The nanobody covered a largely helical surface of a phage XkdN-like protein, where exposed aromatic side chains lay among charged and polar residues. Every structure and binding outcome described here came from prediction, and none from experiment.

Target sequence: MQEAFYKENAKAFRERECSIAPRFQRDGKEMLWKIRAISQAENAEIWKKSGEDPKRYESMVLAASVVFPDLKGADLQDSYGVMGAENLLEKMLTAGEFASLQEAVEAVNQ

Starting nanobody: QVQLQESGGGLVQAGGSLRLSCAASGSNFEDLSMGWYRQAPGKQRELLASISTSGSTKYADSVKDRFTISRDNAKNTVYLQINSLKPEDTAVYYCNSAEELPTGLLRSYWGQGTQVTVSS

The two are predicted to dock like this:
Amino acid sequence: MQEAFYKENAKAFRERECSIAPRFQRDGKEMLWKIRAISQAENAEIWKKSGEDPKRYESMVLAASVVFPDLKGADLQDSYGVMGAENLLEKMLTAGEFASLQEAVEAVNQ
Amino acid sequence: QVQLQESGGGLVQAGGSLRLSCAASGSNFEDLSMGWYRQAPGKQRELLASISTSGSTKYADSVKDRFTISRDNAKNTVYLQINSLKPEDTAVYYCNSAEELPTGLLRSYWGQGTQVTVSS
């Protein structure tokens, strides 16, 4: 009944493992990305933090949705010479890989 | 799928004016928020002006006295009037649209850009 809506009785937000960028491999095997849905509160906060700039919002919402790889990892960011997970995505991904990540993030939030 | 095409750029002397146009197709224009950005070589793309679906406008402080954004829903077109142009306004000017998806996430679309060059 109403208890089904309690946080402890609800299923967690969706997560999915996806092929985003096949060129990232370990031992000849593609490393899949893990993508999560975000709450409406997170979406609103990202929009606010972007300065209501759609360009910045695009990269920030993607960065927040990625569970794996750890885009906040300092070593990973340093290897691309950037600071910030959203800047990392723009540097590390091809235009096509970036678009694939956008599609995956939109799908997981359905 | 929104397609955006900018026009109206070109070479202009300092102190001059241009009106940039951006024609949208492929979606219901009344449902799109529209904006103008520019990017000079070696610089980040910056938001200059936006206009909401209801016609509310917003401007970057650096341009708010010289630039005016407007929309014509009958022509599916957004405009940027750029006055009192200075050499530092030289850039590629980009049209942007933002659409709210049913998920609440925003989807952006971009034009190819139009070059504005201001000679001294």

Residues were numbered sequentially along each chain, without an antibody numbering scheme. The binder's CDR3 made most of the initial contacts, reaching target Asn43, Trp47, Tyr57, Glu58, Glu106, Asn109 and Gln110. CDR2 and framework residues met target Glu52, Asp53 and Lys55. Each variant was built on the incumbent, the best design up to that point, and compared with it.

S108T was predicted to be deleterious. Binder Ser108, in CDR3, had formed a hydrogen bond with target Glu58. Threonine retained a hydroxyl and added only a methyl group, yet the variant could not be docked with confidence, leaving the cause unclear.

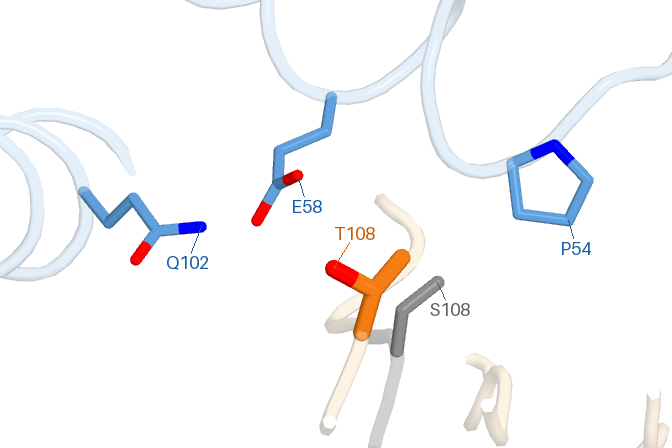
S108T is shown with target Pro54, Glu58 and Gln102, with the old side chain in gray, the new one in orange and target residues in blue. Each close-up shows one of several predicted models, with close polar atoms joined by dashes; the text follows the consensus of the predictions, so the two can differ.

L105Y produced a large predicted loss. Binder Leu105, also in CDR3, had rested against target Asn43 and Asn109, and no reliable binding mode emerged with tyrosine. The rigid, hydroxyl-bearing ring may have fitted poorly where leucine had sat.

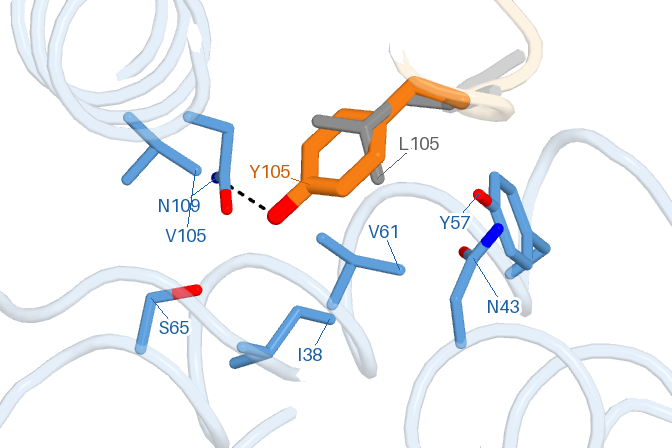
L105Y is shown among target Ile38, Asn43, Tyr57, Val61, Val105 and Asn109.

With S108Q, predicted binding was reduced. Glutamine could in principle have donated a hydrogen bond to target Glu58, as serine had, but its polar group lies farther from the backbone. The modelled complex was too uncertain to show whether that mattered.

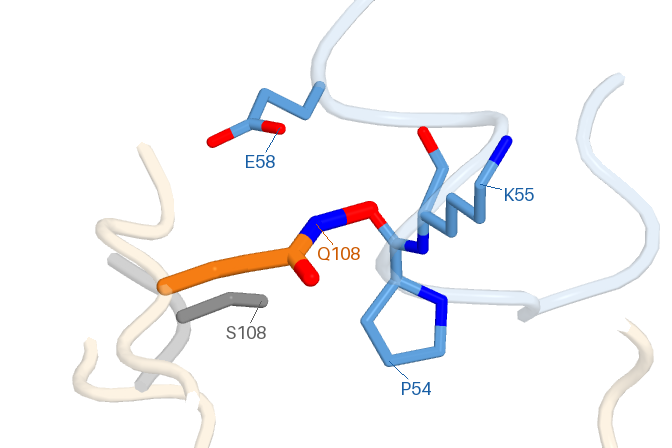
S108Q is shown beside target Pro54, Lys55 and Glu58.

S108R was predicted to be strongly deleterious. Although arginine offered a charge complementary to target Glu58, no dependable placement was found. Its length and the nearby positive charge of target Lys55 were possible obstacles.

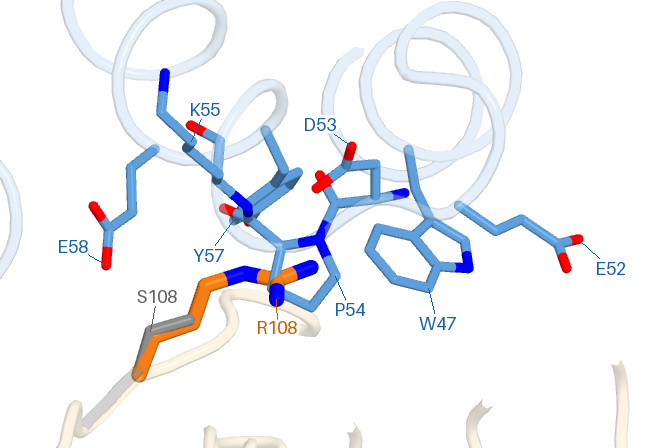
S108R is overlaid on the earlier pose, near target Trp47, Pro54, Lys55 and Glu58.

For K58E/L106D, predicted binding was sharply reduced, and the binder's position became uncertain. The first substitution replaced the CDR2 lysine that had formed a salt bridge with target Glu52, potentially turning attraction into repulsion. The second put a short carboxylate where binder Leu106 had lain against target Trp47 and Tyr57. Either could have accounted for the loss.

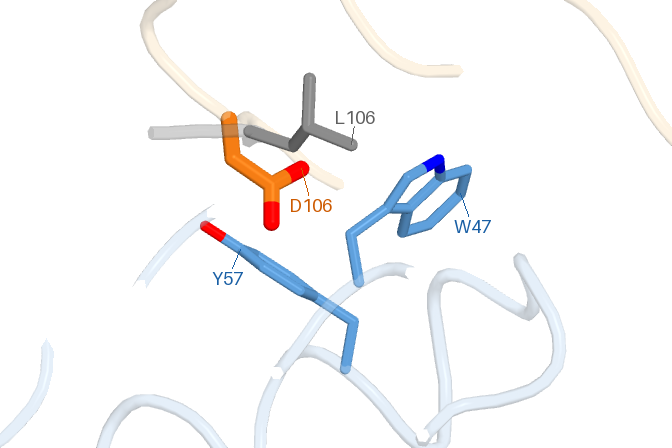
L106D is overlaid on the earlier pose, with target Trp47 and Tyr57.

T103K/L106V gave a large predicted loss, without a well-defined complex. Binder Thr103 had contacted target Asn109 and Gln110, and lysine introduced length and charge there. Valine kept position 106 hydrophobic but may have been too short to cover the target's two aromatic rings. The two effects could not be separated.

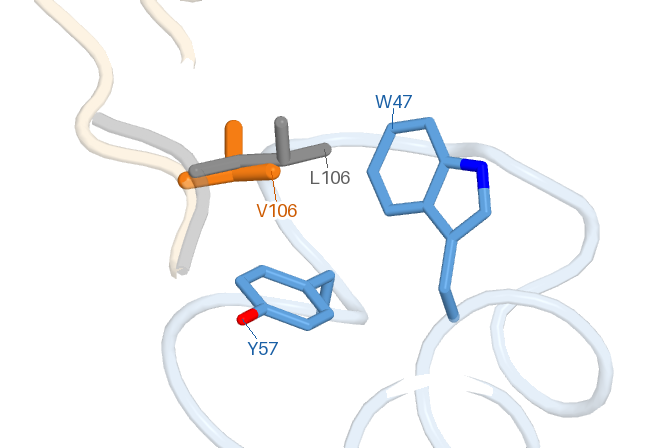
L106V is shown next to target Trp47 and Tyr57.

G104D greatly reduced predicted binding. The backbone of binder Gly104 had made a hydrogen bond with target Asn43, and the variant had no trustworthy pose. Adding a charged side chain may have constrained this part of CDR3 or hindered its close approach to the target.

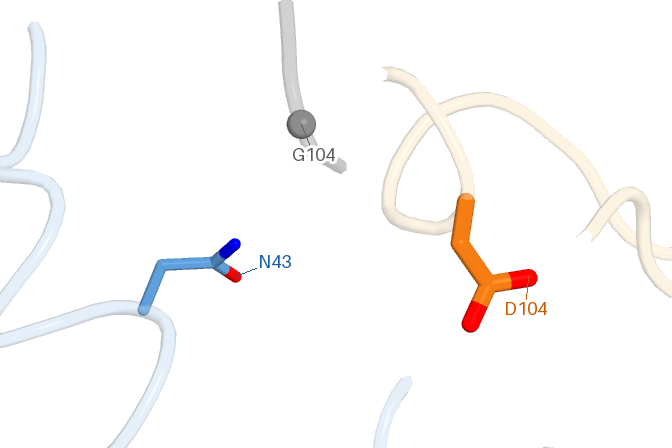
G104D is overlaid on the earlier pose, beside target Asn43.

S108I yielded a predicted gain and became the incumbent. The serine hydrogen bond to target Glu58 gave way to packing against both Pro54 and Glu58, and binder framework residue Tyr37 gained a hydrogen bond to the backbone of target Lys55. Nonpolar contact with the proline ring plausibly helped offset the missing hydroxyl.

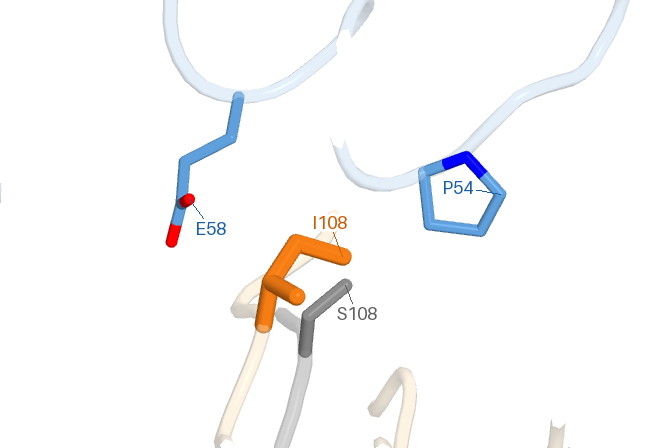
S108I is shown with target Pro54 and Glu58.

T103N/G104L was predicted to be highly deleterious. It altered adjacent CDR3 residues, the threonine that met target Asn109 and Gln110 and the glycine whose backbone bound Asn43. With no credible docking, neither the fate of these contacts nor the share of each substitution could be established.

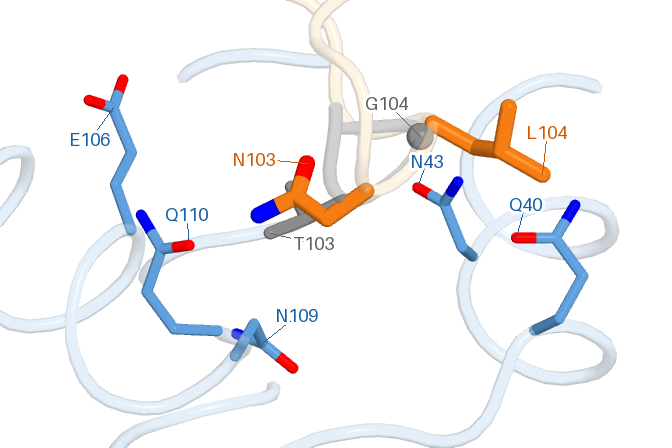
T103N and G104L are shown with target Gln40, Asn43, Glu106, Asn109 and Gln110.

G104L alone also brought a predicted loss, though a smaller one. Leucine preserved the backbone hydrogen bond to target Asn43 and added contact with Gln40, so the contacts did not explain the outcome. The loop may have benefited from glycine's flexibility. Comparison with the preceding variant suggested that T103N had carried an additional cost.

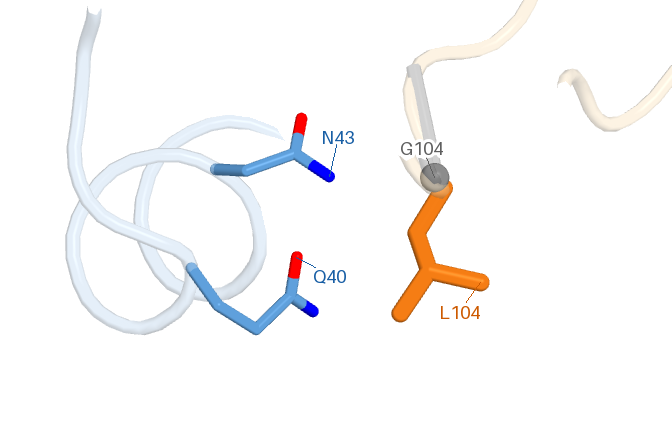
G104L is shown beside target Gln40 and Asn43.

Predicted binding fell steeply with L105N. In the incumbent, binder Leu105 sat against target Ile38, Asn43 and Asn109, whereas the asparagine variant lacked a reliable pose. Together with the tyrosine result, this suggested that the site favored an aliphatic side chain of about leucine's size.

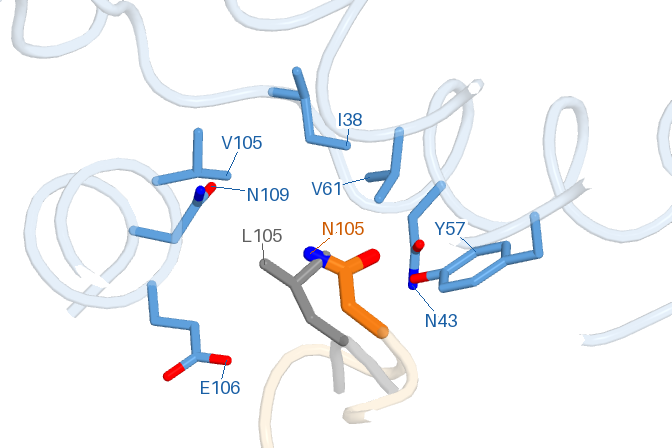
L105N is overlaid on the earlier pose, among target Ile38, Asn43, Tyr57, Val61, Val105 and Asn109.

N96T/R107N was predicted to be deleterious. Binder position 96 only grazed target Pro54 with either side chain. Binder Arg107, however, had lain along target Glu106 and formed a salt bridge with it, while the shorter, neutral asparagine hardly reached it. Binder Tyr37 also shifted its packing from target Lys55 to Pro54. The lost salt bridge was a likely contributor, although this pair did not isolate it.

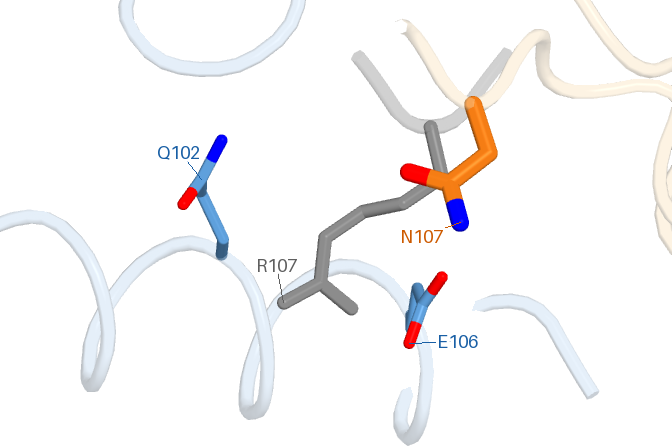
R107N is shown with target Gln102 and Glu106.

A98L/L106R was predicted to be beneficial, and both substitutions were carried forward. Binder Ala98, in CDR3, had made no consistent target contact, whereas leucine reached Trp47 and Pro54. At binder position 106, arginine maintained the packing against target Trp47 and Tyr57 and the backbone hydrogen bond to Tyr57. Added hydrophobic coverage may have helped, as may arginine's capacity for cation–π interactions with aromatic rings, but neither substitution was tested alone.

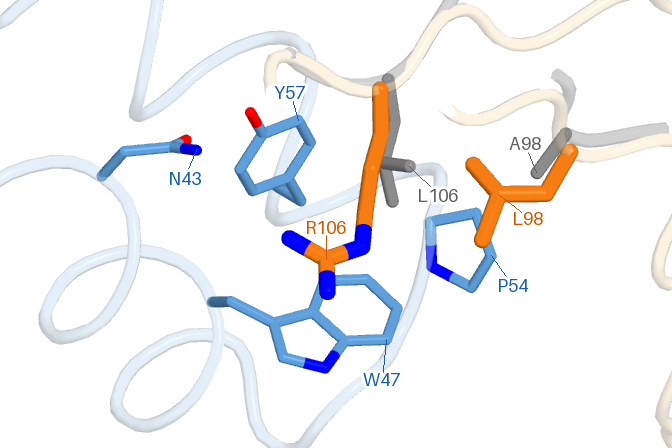
A98L and L106R are shown with target Asn43, Trp47, Pro54 and Tyr57.

R107N on its own caused a large predicted loss against the new incumbent. It removed the arginine that paired with target Glu106, and the binder could no longer be placed with confidence. This supported an important role for that charge pair and the packing around it.

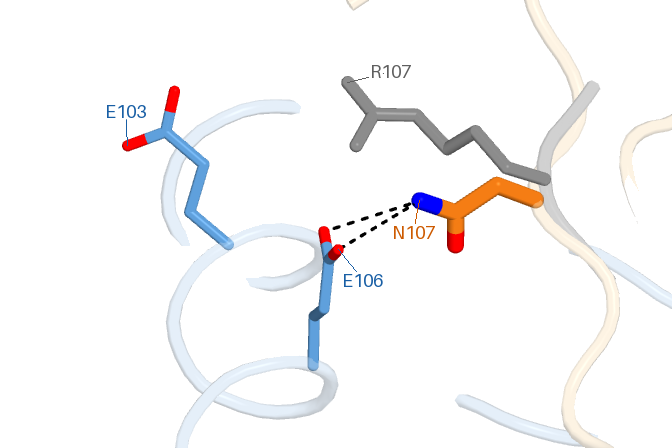
R107N is shown near target Glu103 and Glu106.

With I108M, predicted binding was reduced. Methionine kept isoleucine's contacts with target Pro54 and Glu58 and extended to Lys55, so no lost contact accounted for the result. As with glutamine and arginine, a long, flexible side chain appeared unsuited to this position.

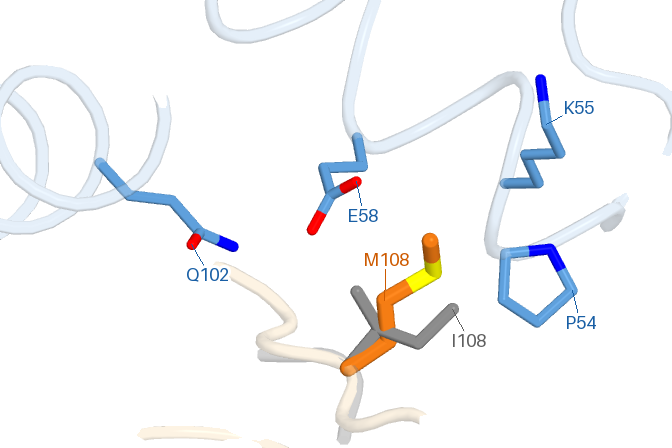
I108M is shown with target Pro54, Lys55, Glu58 and Gln102.

L101I/G104R was predicted to be strongly deleterious and left the binding mode unresolved. Isoleucine changed the branching of a CDR3 leucine that had rested on target Glu106, while arginine added bulk and charge at the glycine bound to Asn43. The outcome agreed with the other replacements of binder Gly104, but a contribution from L101I could not be excluded.

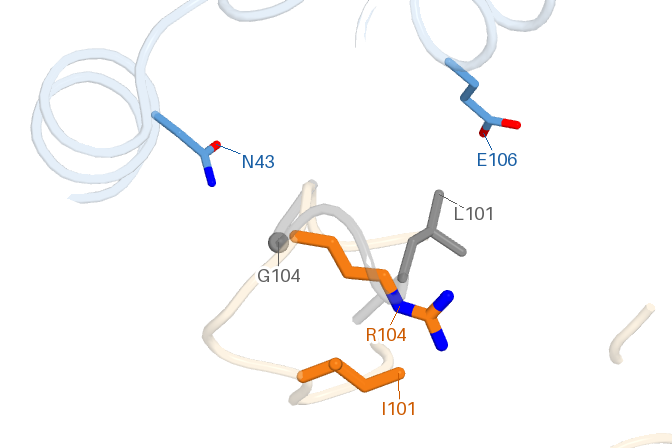
L101I and G104R are shown with target Asn43 and Glu106.

I108S, which restored the original residue, gave a predicted gain and was retained. Serine made only marginal contact with target Pro54 and Glu58, and binder framework residue Trp110 gained a hydrogen bond to Glu58. The reversal of the earlier preference suggested a dependence on context. With binder Leu98 now covering target Pro54, isoleucine may have become redundant, and a smaller residue may have let Trp110 approach Glu58.

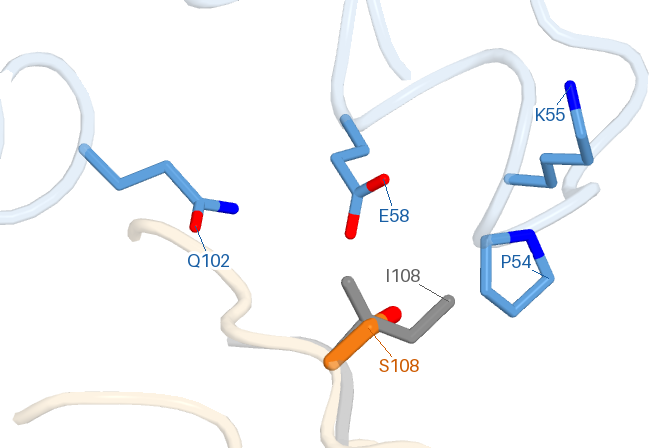
I108S is shown with target Pro54, Lys55, Glu58 and Gln102.

This last variant was the best overall and differed from the starting nanobody only by A98L/L106R. Its predicted binding was greatly improved over the start, although confidence in the modelled interface was moderate.

Final nanobody: QVQLQESGGGLVQAGGSLRLSCAASGSNFEDLSMGWYRQAPGKQRELLASISTSGSTKYADSVKDRFTISRDNAKNTVYLQINSLKPEDTAVYYCNSLEELPTGLRRSYWGQGTQVTVSS

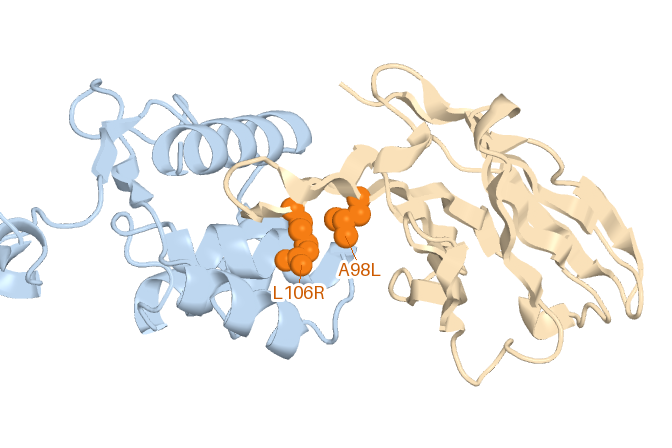
The final complex is shown with the target in pale blue, the binder in pale orange and the side chains that differ from the start as orange spheres.

Overall, the predictions favored a CDR3 that covered target Trp47, Pro54 and Tyr57, using binder Leu98 and Arg106 together. They also favored arginine at binder position 107 opposite target Glu106, leucine at 105 against target Ile38, Asn43 and Asn109, and glycine at 104 for the backbone hydrogen bond to Asn43. At position 108, serine was preferred once Leu98 and Arg106 were present, and isoleucine before that. The favored design also kept binder Leu101 on target Glu106, Thr103 on Asn109 and Gln110, and the salt bridge from binder Lys58 to target Glu52, although these positions were varied only in pairs. Binder framework residues Tyr37, Arg45, Leu47 and Trp110, which were never varied, completed the interface around target Asp53, Lys55 and Glu58.

The predictions argued against replacing binder Gly104, placing tyrosine or asparagine at 105, giving up the arginine at 107, or using threonine or long side chains at 108. Aspartate or valine at 106 and glutamate at binder position 58 were disfavored less conclusively, since each appeared only in a double variant.